The target is PleD, a bacterial response regulator with diguanylate cyclase and receiver domains.

Target sequence, which may cover only one domain: MIDVDRFKEINDRYGHVAGDAVLASTSQCLQLQVRSYDRLYRYGGEEFLLCMPNTGIDAALEIAERLRIAVAAQQIRSGDSDPHLQITASFGIAALDGERPVEESIDRVDKAMYQAKTAGRNRVEVIT

Starting nanobody, numbered sequentially along the chain: QVQLVETGGGLVQAGGSLRLSCVASGGSISNYVVGWFRQAPGKERDFVAGIGPEGGTTYYQDSVKGRFTISRDNAKNTVYLQMNSLKPEDTAVYYCKAVDAPSGGEIYPDDVWGRGTLVTVSS

All structures and binding outcomes here are computed predictions, not measurements.

The first candidate is Ala101→Thr + Gly105→Gln + Asp111→Leu, all in the nanobody's CDR3. Ala101 and Gly105 graze the target's Gln31 and Arg42, respectively, and Asp111 rests against its Ser36. Predicted binding is weaker, and the starting design remains the current lead. No reliable complex emerges, so the cause is unclear, though replacing a charged group beside a polar serine with leucine may contribute.

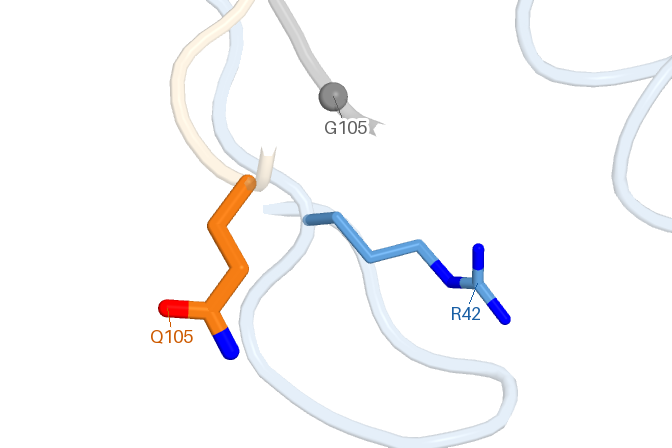
Gly105→Gln near Arg42, with old side chains gray, new ones orange and target residues blue. In every panel, a dashed line is a polar contact in that particular model; the text follows the consensus of the predictions, so the two can differ.

Pro102→Thr + Gly105→Tyr alters two CDR3 residues that only brush the target's Gln31 and Arg42. The pair is predicted to strengthen binding and becomes the current lead. The backbone of Thr102 hydrogen-bonds to Gln31, and Tyr105 pairs backbone to backbone with Arg42. Both bonds use the nanobody's main chain, suggesting a better-placed loop.

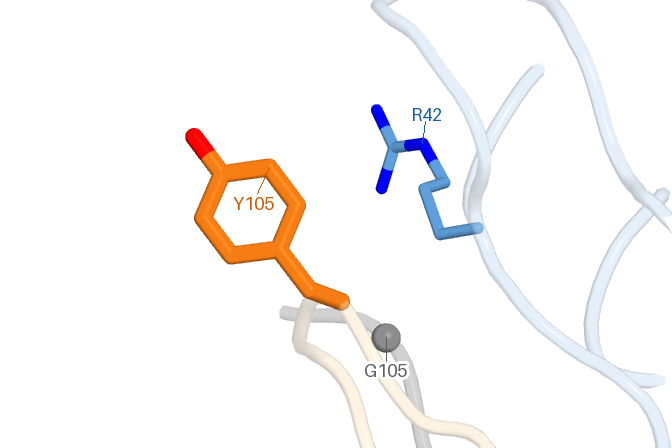
Gly105→Tyr near Arg42, with the old nanobody laid onto the new pose.

Gly35→Leu + Gly52→Leu enlarges a CDR1 glycine just touching the target's Leu32 and a CDR2 glycine just touching its Gln28. Predicted binding is far weaker, and the pair is dropped. The model finds no dependable pose. Glycine lets surfaces approach closely, and leucine may hold the nanobody away from this target helix.

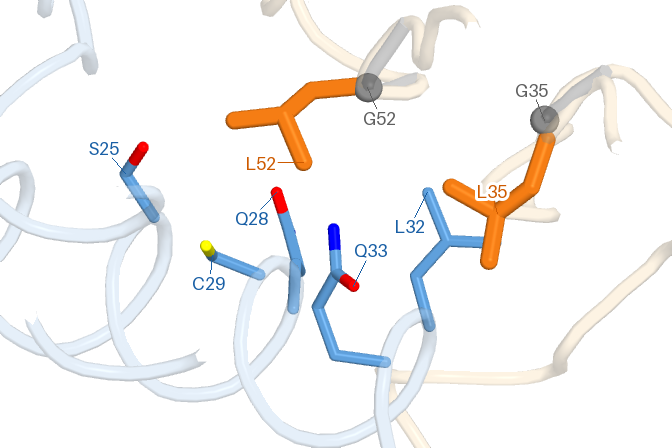
Gly52→Leu + Gly35→Leu near Gln28 and Leu32, laid onto the earlier pose.

In Gly35→Lys + Gly55→Pro, the first glycine borders the target's Leu32, while the second, in CDR2, skims its Arg77. This candidate is expected to hurt greatly and is set aside. Its placement is uncertain. Lysine could force bulk and charge against a hydrophobic residue, or proline could distort the loop.

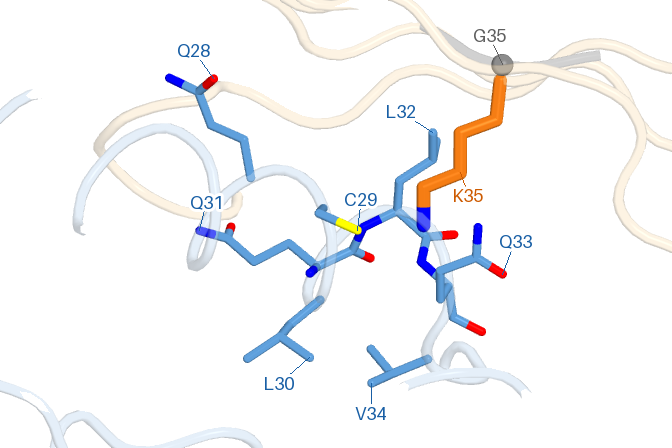
Gly35→Lys near Leu32 and its neighbors, laid onto the earlier pose.

Gly56→Arg + Tyr59→Val lies within CDR2. Gly56 has no consistent partner, and Tyr59 lies against the target's Cys29 and Leu32. Predicted binding is stronger, and both substitutions are kept. Arg56 gains a backbone pairing with the target's Arg77 and a salt bridge to its Asp80, while Val59 settles against its Ala70, Ala73 and Gln74. The nanobody's framework Phe47 also reaches Leu32. The smaller valine may let CDR2 sit closer, although arginine could equally account for the gain.

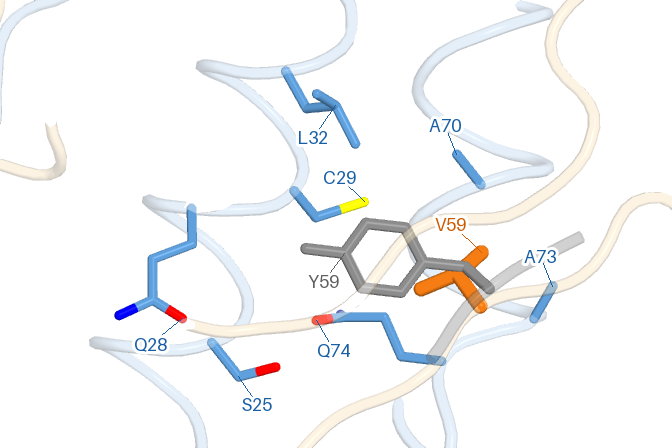
Tyr59→Val among Cys29, Leu32, Ala70, Ala73 and Gln74.

Val33→Trp + Gly104→Gln changes a CDR1 valine nestled against the target's Gln28 and Leu32, and a CDR3 glycine at the edge of its Arg42. The substitutions are predicted to weaken binding sharply and are discarded. No credible complex forms. Tryptophan may overfill the valine's space, or the loop may need glycine's flexibility.

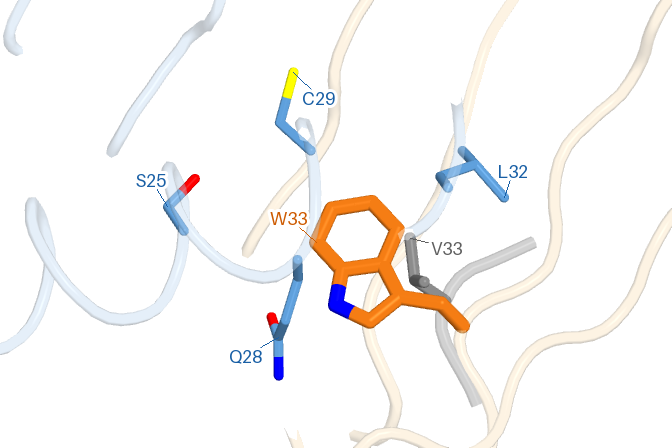
Val33→Trp beside Gln28 and Leu32.

Next comes Thr57→Ile + Gly104→Leu. In CDR2, Thr57 hydrogen-bonds to the target's Ser25 and touches its Gln74, while Gly104 grazes its Arg42. Predicted binding is much weaker, so the current lead stands. The pose is unresolved. Isoleucine lacks the hydroxyl that suits Ser25, but the loss of Gly104 may matter as much.

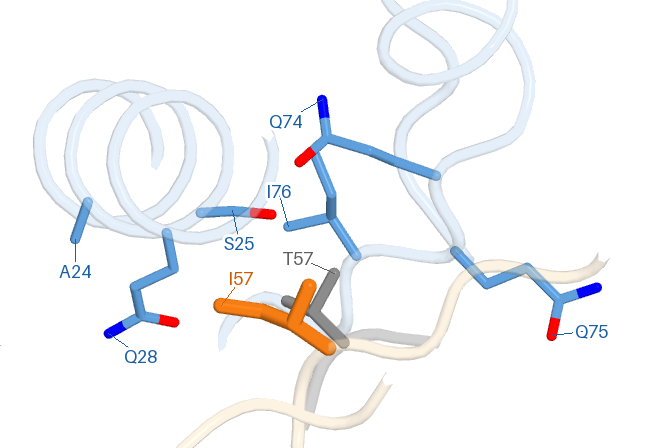
Thr57→Ile near Ser25 and Gln74.

Gly35→Leu + Gly104→Phe puts hydrophobic side chains where glycines lightly touch the target's Leu32 and Arg42. A large loss of binding is predicted, and neither is retained. Again there is no reliable pose. A glycine with little contact need not mark an empty pocket, since it may be there to allow a tight fit or turn.

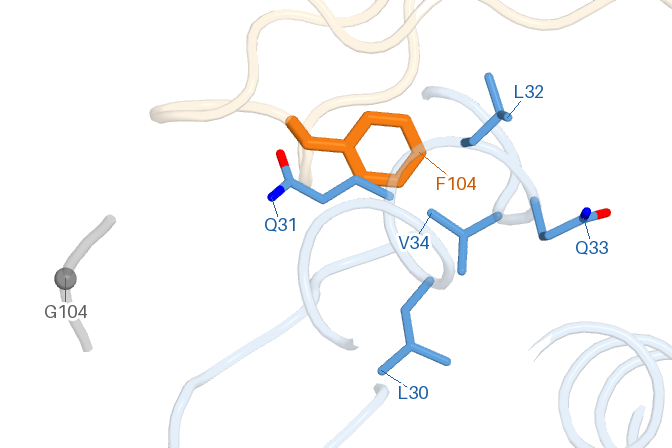
Gly104→Phe with target residues Leu30 to Val34, laid onto the earlier pose.

Pro53→Thr + Lys97→Val replaces a CDR2 proline resting on the target's Gln28 and a CDR3 lysine that hydrogen-bonds to the backbone of its Leu32 and Val34. The candidate is expected to hurt severely and is rejected. The model cannot place it with confidence. Lysine's amino group suits the exposed carbonyls at a helix end, and valine has neither its reach nor its donors, making that substitution the likelier cause.

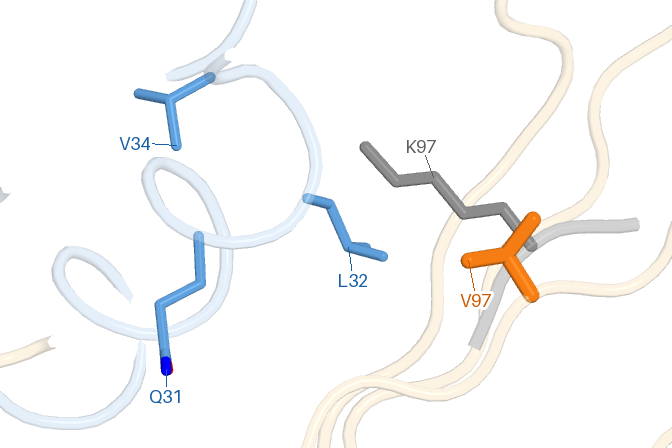
Lys97→Val near Gln31, Leu32 and Val34.

Pro53→Asn + Thr57→Ser revisits the proline on the target's Gln28 and the threonine bonded to its Ser25. These substitutions are expected to help, and they join the current lead. Asn53 hydrogen-bonds to Gln28 through both backbone and side chain, which proline cannot do. Ser57 keeps the Ser25 bond and now touches the target's Ile76. Adding polar partners while preserving the hydroxyl probably explains the gain.

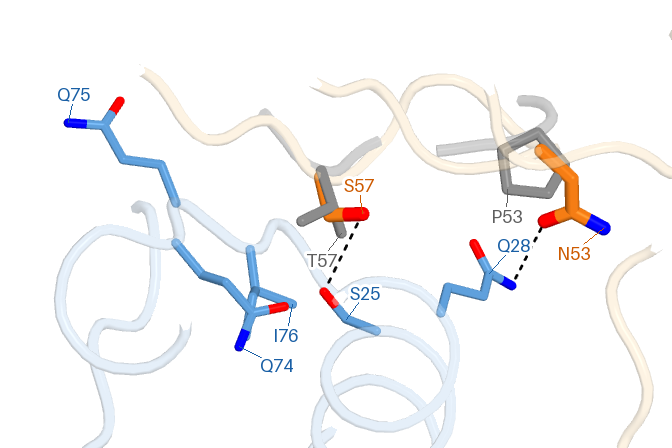
Thr57→Ser + Pro53→Asn near Ser25, Gln28 and Ile76.

Val34→Ile + Val99→Thr concerns the target's Leu32, which the nanobody's Val34 in CDR1 brushes and its Val99 in CDR3 presses against. Predicted binding is weaker, and both valines stay. Ile34 adds no contact, Thr99 shifts to the target's Gln31, and Lys97 loses its bond to the target's Val34. Threonine resembles valine in shape, but its hydroxyl is probably a poorer neighbor for leucine.

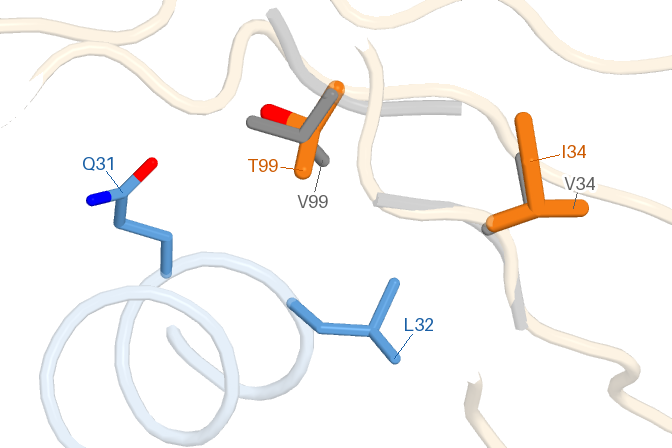
Val99→Thr + Val34→Ile near Gln31 and Leu32.

Tyr105→Leu + Tyr108→Asn removes two CDR3 rings. Tyr105 pairs with the backbone of the target's Arg42, and Tyr108 both touches and hydrogen-bonds to its Arg39. Predicted binding is about the same, so the current lead is unchanged. Leu105 makes only glancing contact and Asn108 has no stable partner, but the nanobody's Glu106 gains a salt bridge to Arg39, which may offset the losses.

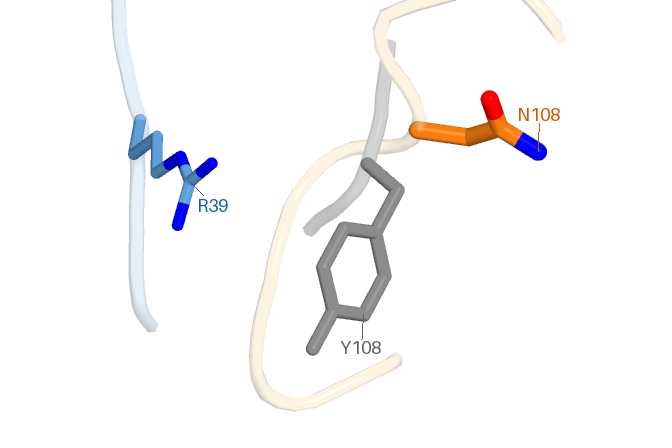
Tyr108→Asn near Arg39.

In Thr58→Ser + Ile107→Tyr, both original residues make backbone pairings, Thr58 in CDR2 with the target's Gln75 and Ile107 in CDR3 with its Leu40. Ile107 also contacts the target's Gln31, Leu40 and Phe48. Little change in binding is predicted, and the pair is not adopted. Tyr107 loses Phe48, but both pairings survive, suggesting that the main chain does much of the work here.

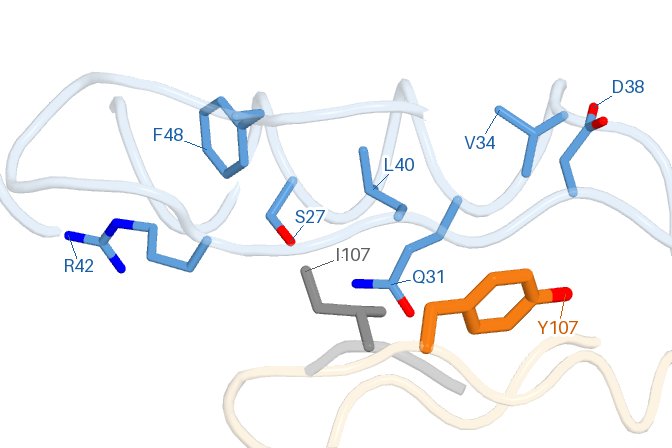
Ile107→Tyr near Gln31, Leu40 and Phe48.

Val33→Gln + Gly50→Glu introduces polar groups where Val33 meets the target's Gln28 and Leu32 and where Gly50, in CDR2, skims Leu32. This is predicted to weaken binding greatly, and the current lead holds. No trustworthy pose results. Burying an amide or a charge beside leucine is costly, and both side chains may also be too long.

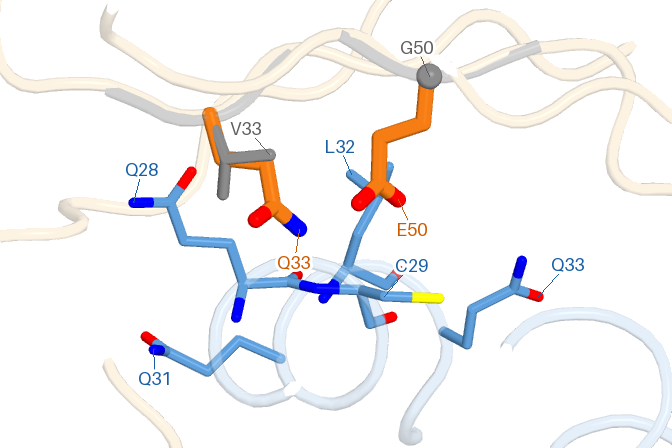
Val33→Gln + Gly50→Glu near Gln28 and Leu32, laid onto the earlier pose.

Gly35→Leu + Gly52→Met returns to the glycines bordering the target's Leu32 and Gln28. Predicted binding is far weaker, and the candidate is abandoned. The complex is again unresolved. Methionine is more flexible than leucine, but either position 52 has no room for it or Leu35 is disruptive by itself.

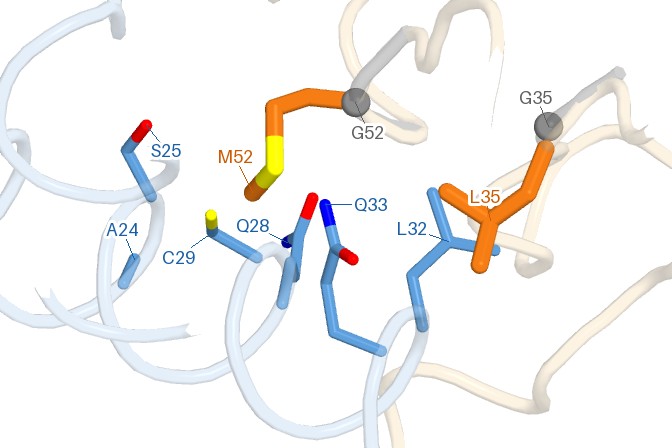
Gly52→Met + Gly35→Leu near Gln28 and Leu32, laid onto the earlier pose.

Ile107→Leu + Tyr108→Asn + Pro109→Gly rewrites a stretch of CDR3. Ile107 contacts the target's Gln31, Leu40 and Phe48, Tyr108 bonds to its Arg39, and Pro109 grazes its Val34 and Asp38. The trio is predicted to strengthen binding and becomes the current lead. Leu107 keeps the earlier contacts and adds the target's Tyr41 and Arg42. Asn108 lies against Arg39 and Leu40 and hydrogen-bonds to the Leu40 backbone, although Lys97 loses its bond to the target's Val34. Since Asn108 found no partner earlier, its new neighbors may help it settle along the target strand.

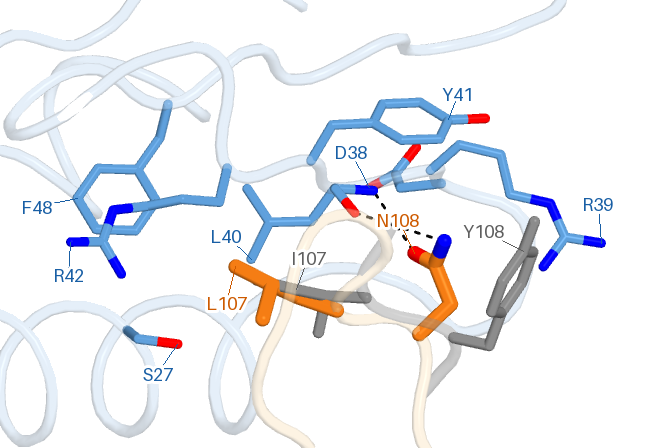
Ile107→Leu + Tyr108→Asn beside Arg39, Leu40, Tyr41, Arg42 and Phe48.

Thr58→Tyr + Ala101→Val enlarges the residue paired with the backbone of the target's Gln75 and a CDR3 alanine now resting on its Gln28. Predicted binding is essentially unchanged, and neither is carried forward. Both contacts persist, and Tyr58 also touches and hydrogen-bonds to the target's His84. The contacts do not explain why this addition brings no gain.

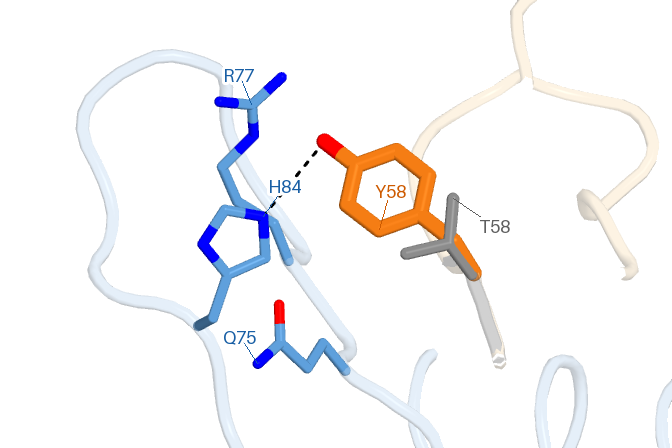
Thr58→Tyr near Gln75, Arg77 and His84.

Arg56→Tyr + Val59→Tyr + Tyr105→Pro changes the residues paired with the backbones of the target's Arg77 and Arg42, along with the valine against its Ala70, Ala73 and Gln74. The combination is expected to hurt and is not kept. Both backbone pairings remain, but Tyr59 leaves the alanines for the target's Cys29 and Leu32. This fits a preference for valine at 59, although the other substitutions may contribute.

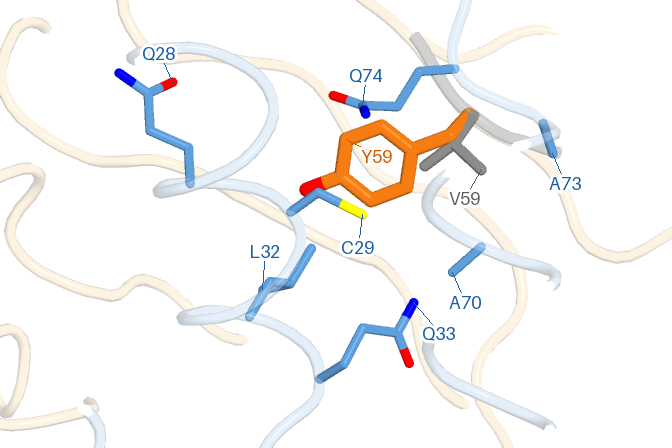
Val59→Tyr among Cys29, Leu32, Ala70, Ala73 and Gln74.

The best design overall carries Pro53→Asn + Gly56→Arg + Thr57→Ser + Tyr59→Val + Pro102→Thr + Gly105→Tyr + Ile107→Leu + Tyr108→Asn + Pro109→Gly. Its predicted binding is far stronger than that of the starting design, with moderate confidence in the modelled interface.

Its sequence is: QVQLVETGGGLVQAGGSLRLSCVASGGSISNYVVGWFRQAPGKERDFVAGIGNEGRSTVYQDSVKGRFTISRDNAKNTVYLQMNSLKPEDTAVYYCKAVDATSGYELNGDDVWGRGTLVTVSS

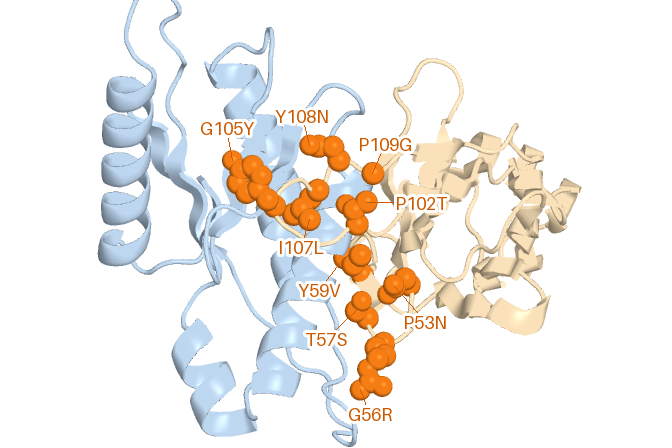
The final complex, with the target pale blue, the nanobody pale orange and substituted side chains as orange spheres.

Because substitutions were always combined, preferences at single positions are inferences. Around the target's Leu32, the predictions favor compact hydrophobic residues, namely the nanobody's Val33 and Val99, supported by framework Phe37, with Lys97 bonding to the target backbone. The polar residues on that helix suit small hydrogen-bonding partners: Ser57 for the target's Ser25, Asn53 for its Gln28 and Thr102 for its Gln31.

On either side, the predictions favor main-chain pairing. The nanobody's Arg56 and Thr58 pair with the target's Arg77 and Gln75, while the small Val59 fits against its Ala70 and Ala73. The nanobody's Tyr105 and Leu107 pair with the target's Arg42 and Leu40, with the leucine reaching Phe48 and Asn108 adding a polar bond. Positions 58, 105 and 107 appear to tolerate some variety in side chain.

The predictions argue against enlarging the nanobody's Gly35, Gly50, Gly52 or Gly104, placing proline at 55, putting bulky or polar groups against the target's Leu32, and removing the amino group at 97 or the hydroxyl at 57.